# Substitutions in a minibinder against an LpdD-like protein

The target is an LpdD-like chaperone-like domain-containing protein from Methanosarcinaceae.

Target sequence: MIVIEIKKDVGRIQLLLKGESAGTDLFFVLSGGREHIGAVAMGIYDRESHRASASVISSPGHREDEIALRAARKVSAVTQSTIVFMVGIHVDNITVDEIREILKASEAMIDELIENLR

Starting binder, our first template: NSKLYNLTYRFEGFSPEDKKFGQEAFNRVKERMRRHPDKPPYKGMRPLAPAFLREVRKEVQRVKREKGLL

Folding the sequences together gives this model.
Amino acid sequence: MIVIEIKKDVGRIQLLLKGESAGTDLFFVLSGGREHIGAVAMGIYDRESHRASASVISSPGHREDEIALRAARKVSAVTQSTIVFMVGIHVDNITVDEIREILKASEAMIDELIENLR
Amino acid sequence: NSKLYNLTYRFEGFSPEDKKFGQEAFNRVKERMRRHPDKPPYKGMRPLAPAFLREVRKEVQRVKREKGLL
């Protein structure tokens, strides 16, 4: 099995994006700080439309659900595969600026993942 | 577009010796897929899928032969 890992230091935490396969399905985890399950999204690829759709399960009000949902759809589309994308990022006493930097880095890491999977 | 964060690949289930050549083999297969996306075996090959892994495993043996280890 081949495991892809992307790491990025963002202020006082490290973000880790890890991906691997199980048969034809793909599993990804984006984590940072105190690891936990914040959001879980599934992406499903429709070969007729060449588009992916995604659904997410998370606690209300968490930005992790937005990250997971977008990533699951994009990665499913690029890989033409059923995928799960989990996001779990927690930082005690996080500031607004720290949230912005983490979101920016998360999107960049997901873009890098997609570029490497095309 | 190659200026990336700390991106790495791990080659789980490869022998300890074969893991030493996994990255080189991966890069070679990936480049051939990029250059020849519509040619067998690459047409329709999904990233990280079993078929891709089989090509990487074969390529590890080629790398070892080129280095005189087989």

All structures and binding changes here are computed predictions, not laboratory measurements.

## 1. Positions 6, 7 and 48

Take three substitutions in the binder: N to D at position 6, L to N at position 7 and L to M at position 48. N6 pairs its backbone with target K7, and L7 rests against target I4, I6, E112 and N116. Loop residue L48 touches target I2 and L117, and its backbone hydrogen-bonds to target S21. How does this design bind compared with the template?

It is predicted to bind more weakly. No reliable pose emerges, and we cannot assign the loss to any one substitution. The template stays.

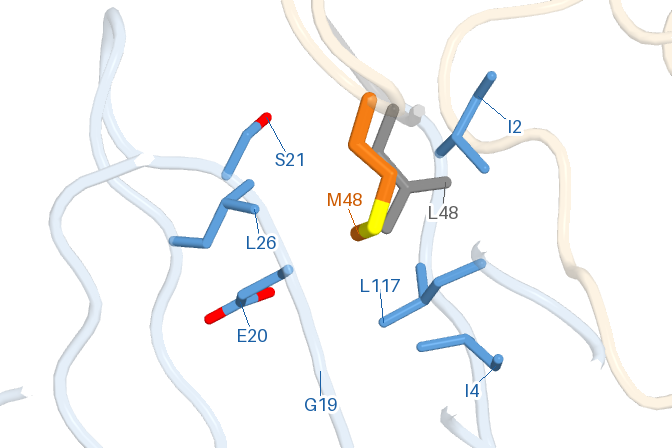
L to M at position 48, with the old side chain gray, the new one orange, and target residues including I2, S21 and L117 blue. Here and below, any dashes link polar atoms that lie close in one sampled model; the description keeps to bonds found in a majority of the models.

## 2. Position 48

Now make only L to I at position 48, beside target I2 and L117. Does this bring about stronger binding?

No, predicted binding weakens, and the binder cannot be placed with confidence. Isoleucine is just as large and hydrophobic but branches closer to the backbone, so shape may matter here. We keep leucine.

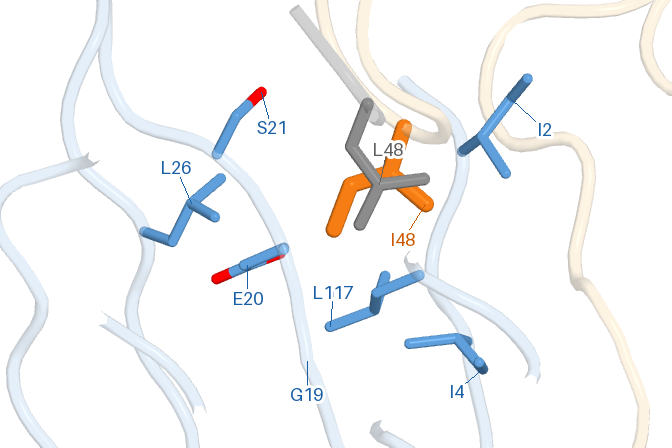
L to I at position 48, among target I2, I4, S21, L26 and L117.

## 3. Position 10

On the binder's strand, R10 pairs its backbone with target V3, leans on that residue and forms a salt bridge with target E5. It also lies near the positive target K18. Could R to E at position 10 boost affinity?

No, it is expected to reduce binding, so arginine stays. The new pose is uncertain, but trading the salt bridge for repulsion from target E5 is a plausible cause.

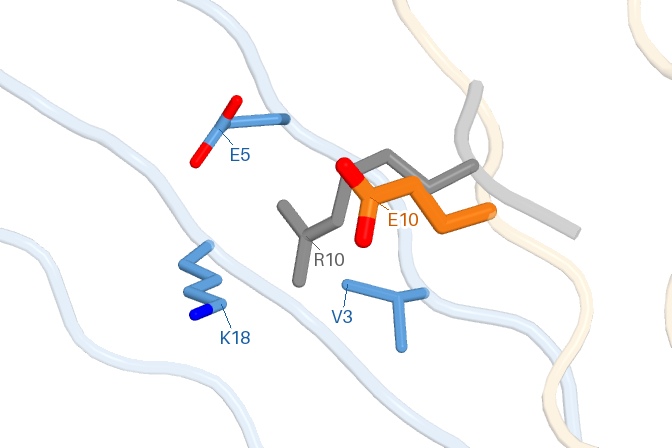
R to E at position 10, with target V3, E5 and K18.

## 4. Position 53

In the binder's second helix, L53 sits against target I2. How would you characterise the impact of L to M at position 53 on the bound state?

The modelled bound state is destabilised, and the template is unchanged. Methionine is more flexible than leucine, but without a dependable pose we have no contacts to explain the loss.

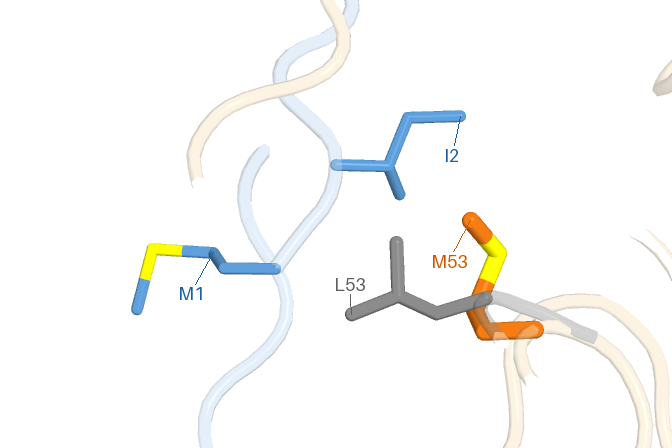
L to M at position 53, beside target M1 and I2.

## 5. Position 50

P50, early in the same helix, lies against G23 in a target loop. If P to T at position 50 were the only difference, would binding remain the same?

No, it is predicted to decrease, leaving the binder's placement unresolved. Proline's rigid ring may help shape the start of the helix, and we retain it.

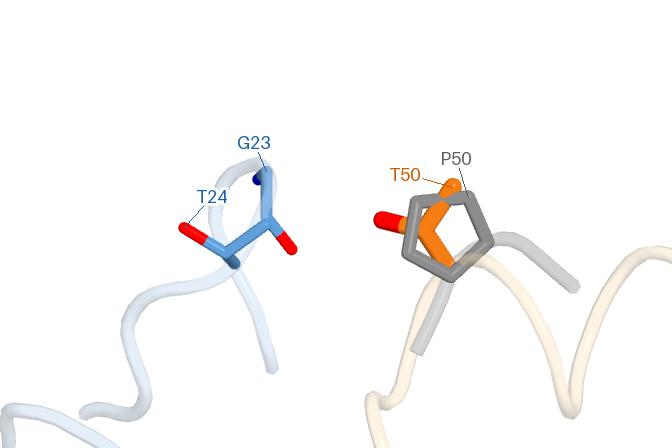
P to T at position 50, laid onto the earlier design's pose near target G23 and T24.

## 6. Position 53

Return to the helical leucine that touches target I2, and make L to E at position 53. How does this design bind compared with the template?

It is predicted to bind far more tightly. E53 touches target M1 and I2 and hydrogen-bonds to the backbone of M1. Elsewhere, binder R10 gains packing against target E5, while binder R46 loses its packing against target T24. Glutamate probably suits this spot because its carbon stem preserves the nonpolar contact while its tip adds a polar anchor that neither leucine nor methionine can match. This design becomes the template.

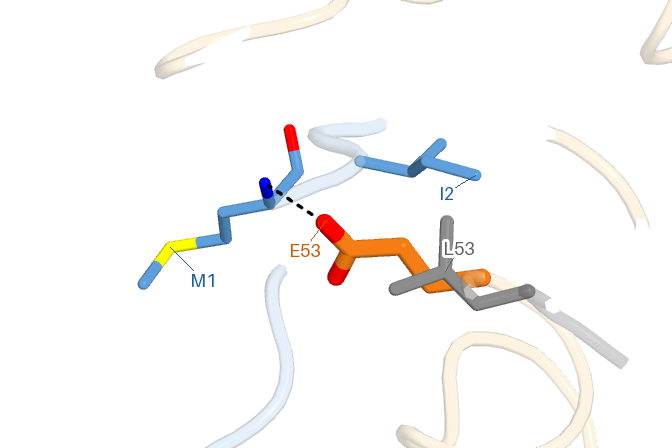
L to E at position 53, beside target M1 and I2.

## 7. Position 3

K3, in the binder's opening loop, makes no lasting contact with the target. Does K to A at position 3 strengthen binding?

No; predicted binding roughly matches the template. A3 just brushes target K8, and binder F14 settles against target I2. Position 3 seems too peripheral to matter much, and the substitution is not carried forward.

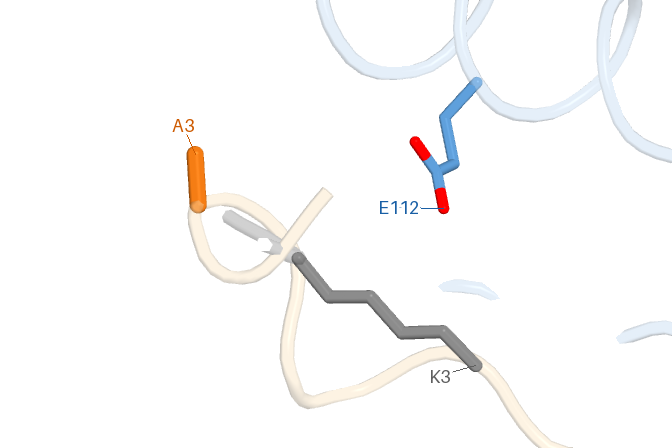
K to A at position 3, shown with target E112.

## 8. Position 8

Strand residue T8 pairs its backbone with target E5. Could T to Y at position 8 boost affinity?

No, it is expected to reduce binding. Yet Y8 keeps the backbone pairing and adds hydrogen bonds and packing with target E5 and K7, while binder F14 meets target I2. These contacts do not explain the loss, a reminder that more contact need not mean a better design. Threonine stays.

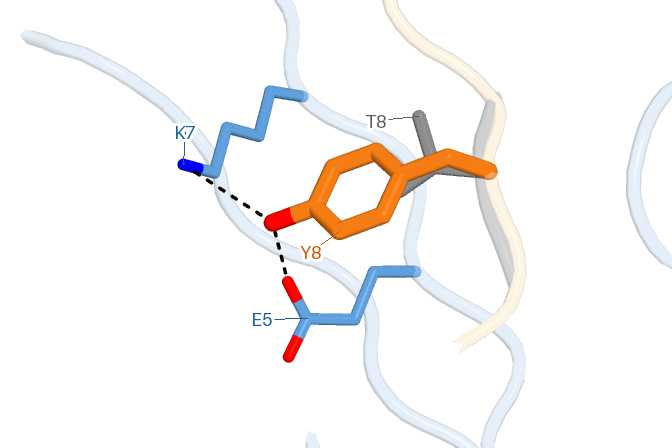
T to Y at position 8, with target E5 and K7.

## 9. Position 48

Binder L48 still touches target I2 and L117 and bonds through its backbone to target S21. What does L to R at position 48 do to the bound state?

The modelled complex is strongly destabilised. R48 keeps both packing partners and hydrogen-bonds to the backbone of target I2, but the S21 bond goes. Binder F52 loses contact with target I2 as binder F14 gains it, and the hydrogen bond from binder E53 moves from target M1 to I2. A long, charged side chain probably disturbs this hydrophobic cluster. We keep leucine.

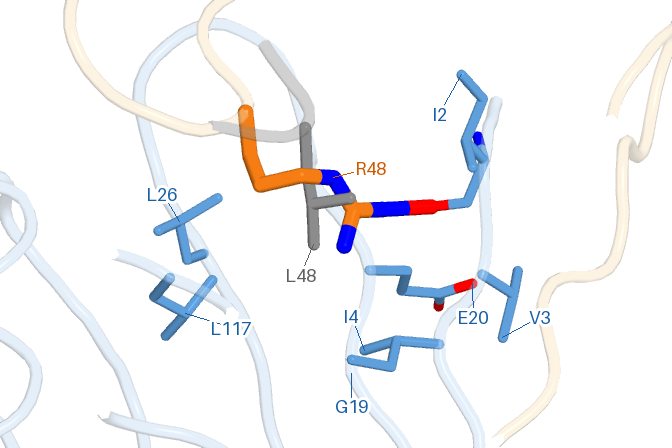
L to R at position 48, among target I2, I4, E20, L26 and L117.

## 10. Position 14

F14, in the loop after the binder's strand, only grazes target M1 and I2 in the template. With F to S at position 14 as the sole difference, would binding remain the same?

No, it is predicted to fall sharply, and no trustworthy pose remains. Such light contacts hardly explain so large an effect. Perhaps the ring supports the binder's own fold or shelters the cluster around target I2. Phenylalanine stays.

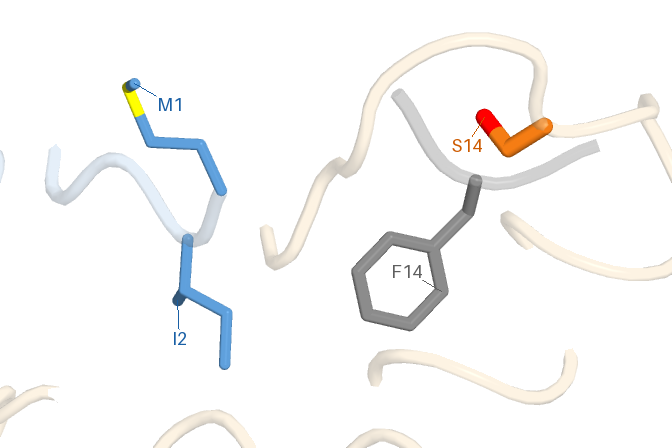
F to S at position 14, laid onto the earlier design's pose near target M1 and I2.

## 11. Position 7

Binder L7 reaches I4 and I6 on a target strand and E112 and N116 on a target helix. How does a design with L to V at position 7 bind compared with the template?

It is predicted to bind more tightly. V7 keeps target I4, I6 and E112 but gives up N116, and binder Y9 no longer rests on target I2. Lost contacts do not explain a gain, but valine favors strand conformations and may steady the pairing with the target. The new template carries V7 and E53.

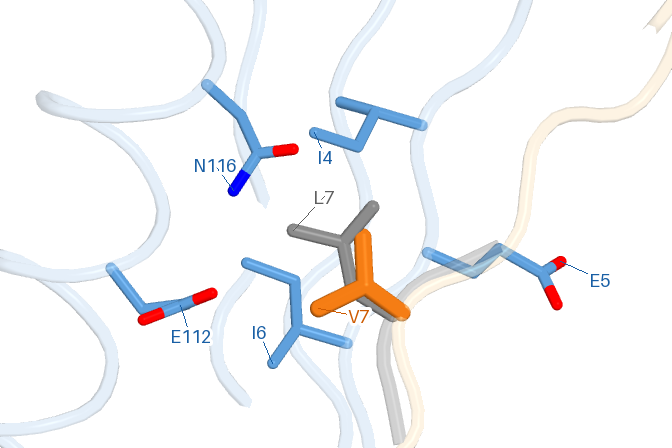
L to V at position 7, with target I4, I6, E112 and N116.

## 12. Position 26

From the binder's first helix, F26 reaches target I2. Does F to L at position 26 bring about stronger binding?

No; computed binding stays about level. The smaller leucine scarcely reaches target I2, while binder F14 now presses against it, possibly making up the difference. The template is unchanged.

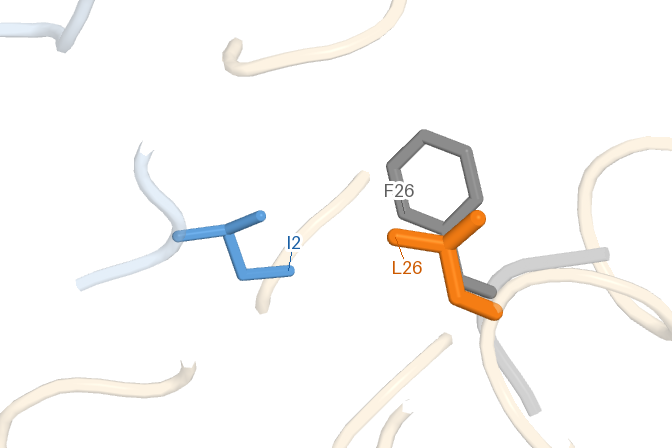
F to L at position 26, near target I2.

## 13. Position 11

Strand residue F11 also lies against target I2. Could F to Y at position 11 raise affinity?

No, it is expected to lower it. Y11 keeps that contact and binder F14 joins in, so the contacts show no obvious fault. The added hydroxyl may be costly to bury among nonpolar neighbors. We keep phenylalanine.

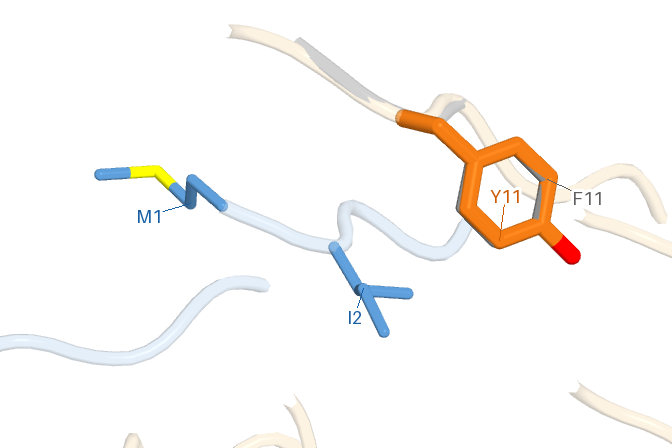
F to Y at position 11, beside target M1 and I2.

## 14. Position 48

Consider L to P at position 48, replacing the loop leucine that meets target I2, L117 and S21. How would you characterise its impact on the bound state?

The modelled bound state is greatly destabilised. P48 touches target E20, L26 and L117 but loses both I2 and the S21 hydrogen bond. Among other changes, binder R10 comes near the like-charged target K18. Proline lacks leucine's reach and has no backbone NH, so it probably fills the site poorly and constrains the loop. The template stands.

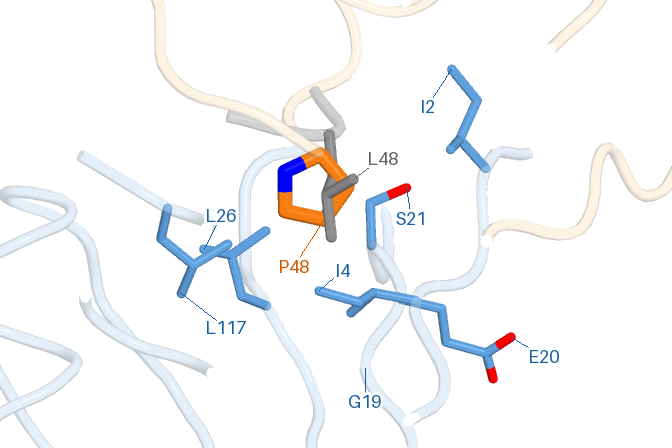
L to P at position 48, among target I2, E20, S21, L26 and L117.

## 15. Position 46

In the same binder loop, R46 hydrogen-bonds to the backbone of target T24 and lies near the positive target R47. If R to K at position 46 were the only difference, would binding remain the same?

Yes, it is predicted to stay about the same. K46 loses the hydrogen bond and remains near target R47, which suggests that this bond contributes little. The template does not change.

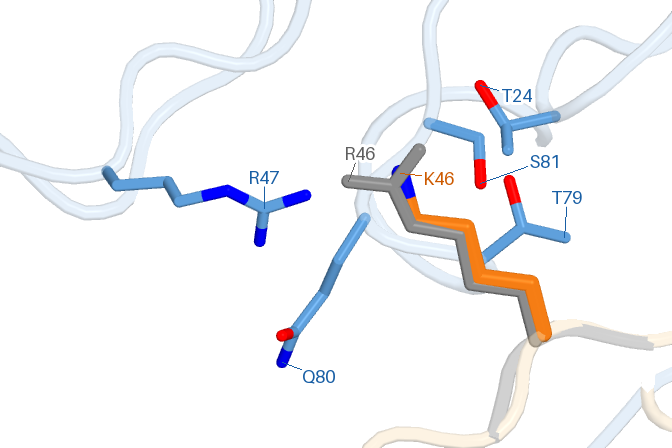
R to K at position 46, with target T24, R47, T79 and S81.

## 16. Positions 7, 9 and 11

Along the binder's strand, make V to H at position 7, Y to F at position 9 and F to L at position 11. V7 touches target I4, I6 and E112; Y9 touches target I4 and hydrogen-bonds to target N116; F11 touches target I2. How does this design compare with the template?

It is predicted to bind far more weakly. H7 has no stable contact, F9 rests on target I4, I6 and N116, and L11 only skims the surface. The strand pairing slips: binder R10 now pairs with target E5 and binder E12 with target V3, while binder N6 loses target K7. The original side chains probably hold the strand in register together, though we cannot separate their roles. We keep all three.

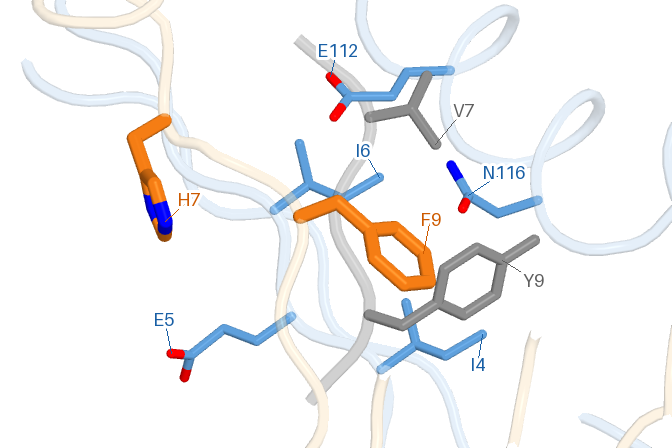
Y to F at position 9 and V to H at position 7, with the old binder laid onto the new pose near target I4, I6, E112 and N116.

## 17. Position 48

Now take L to V at position 48, shortening the side chain that spans target I2 and L117. Does stronger binding result?

No, predicted binding weakens greatly. V48 touches target I4 instead, and the S21 hydrogen bond is gone. Binder Y9 regains target I2, while binder R10 approaches target K18. Together with isoleucine's result, this suggests that being hydrophobic is not enough: leucine's length and branching both seem to count. It stays.

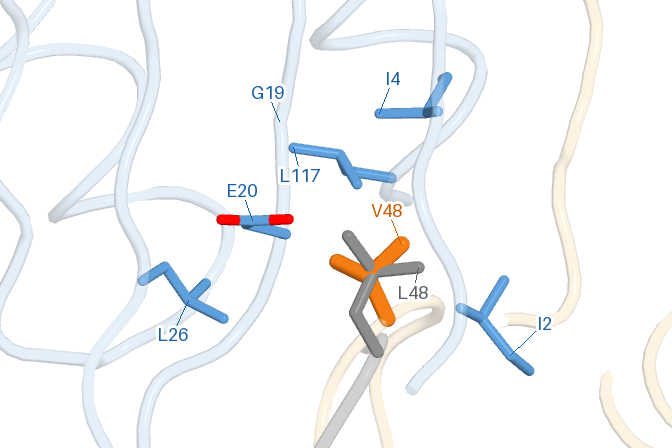
L to V at position 48, among target I2, I4, L26 and L117.

## 18. Positions 5, 6 and 47

In the binder's loops, make Y to H at position 5, N to E at position 6 and P to F at position 47. Y5 contacts target K8, A108 and M109; N6 pairs with target K7; P47 contacts target T79 and L117. Could this combination boost affinity?

No, it is expected to reduce binding severely. H5 touches target I6, K8 and E112, E6 keeps the backbone pairing, and F47 retains only target L117. Binder Y9 gains target I2, but binder L48 loses target L117. Disturbed packing at either loop could be responsible, and none of the three is carried forward.

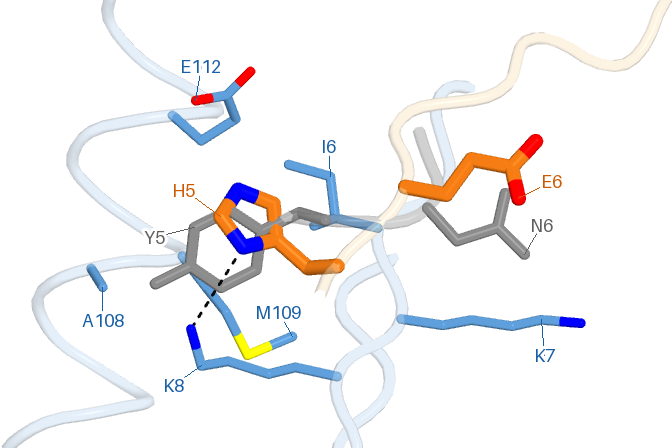
Y to H at position 5 and N to E at position 6, with target I6, K7, K8, A108, M109 and E112.

## 19. Positions 26, 46 and 49

Combine F to L at position 26, R to K at position 46 and A to L at position 49. F26 touches target I2, R46 bonds to the backbone of target T24, and loop residue A49 makes only glancing contact with target S21 and G23. What happens to the bound state?

The modelled bound state is stabilised. L49 lies against target T24 and L26. K46 hydrogen-bonds to the backbone of target V78 and touches target T79. Binder L26 hardly reaches target I2, which binder F14 now contacts, and binder R10 rests on target V3, near target K18. The first two substitutions each changed little alone, so the new packing from L49 is the likeliest cause. However, it is never tested alone, and K46 has new partners too. All three are carried forward.

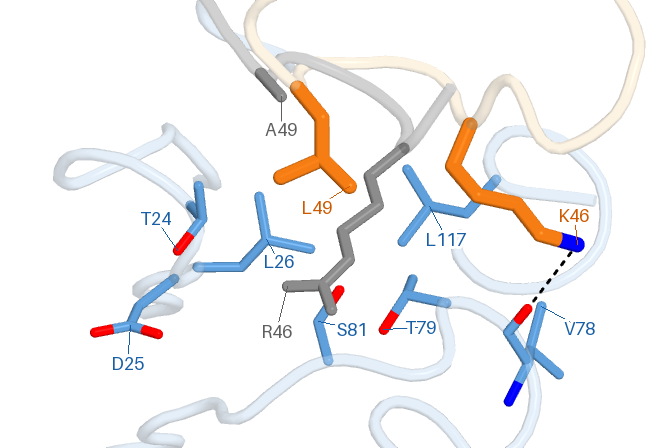
R to K at position 46 and A to L at position 49, with target T24, L26, V78 and T79.

## What the predictions favor

Design 19 is the best overall and is predicted to bind far more tightly than the starting binder. It differs from the start by V7, L26, K46, L49 and E53.

Its sequence: NSKLYNVTYRFEGFSPEDKKFGQEALNRVKERMRRHPDKPPYKGMKPLLPAFEREVRKEVQRVKREKGLL

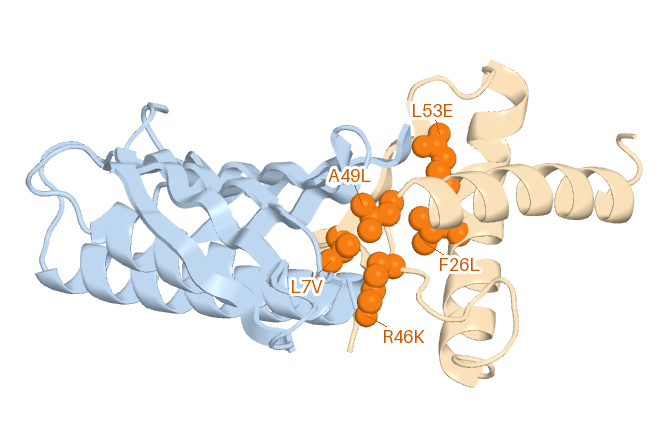
The whole final complex, with the target pale blue, the binder pale orange and the side chains that differ from the start as orange spheres.

So what does this target want? First, the predictions favor a strand held in register, with binder positions 6, 8, 10 and 12 pairing their backbones with target K7, E5, V3 and M1. Compact, strand-forming valine and threonine suit positions 7 and 8. Tyrosine at 9 reaches target I4 and N116, arginine at 10 complements target E5, and phenylalanine is preferred to tyrosine at 11.

Second, they favor a closely fitted hydrophobic cluster around target I2, built from binder F11, F14, L48, F52 and V56. Leucine at 48, which also reaches target L117, outranks every replacement tried. At the cluster's edge, glutamate at 53 combines packing with a hydrogen bond to the backbone of target M1 and gives the largest predicted gain. Nearby, the favored design keeps prolines at 47 and 50 and has leucine at 49 alongside lysine at 46.

Binder positions 3, 26 and 46 tolerate the substitutions tried. The predictions argue against a negative charge at 10, a bulky ring at 8, a small polar residue at 14, a charged, shorter or differently branched side chain at 48, and combinations that let the strand slip.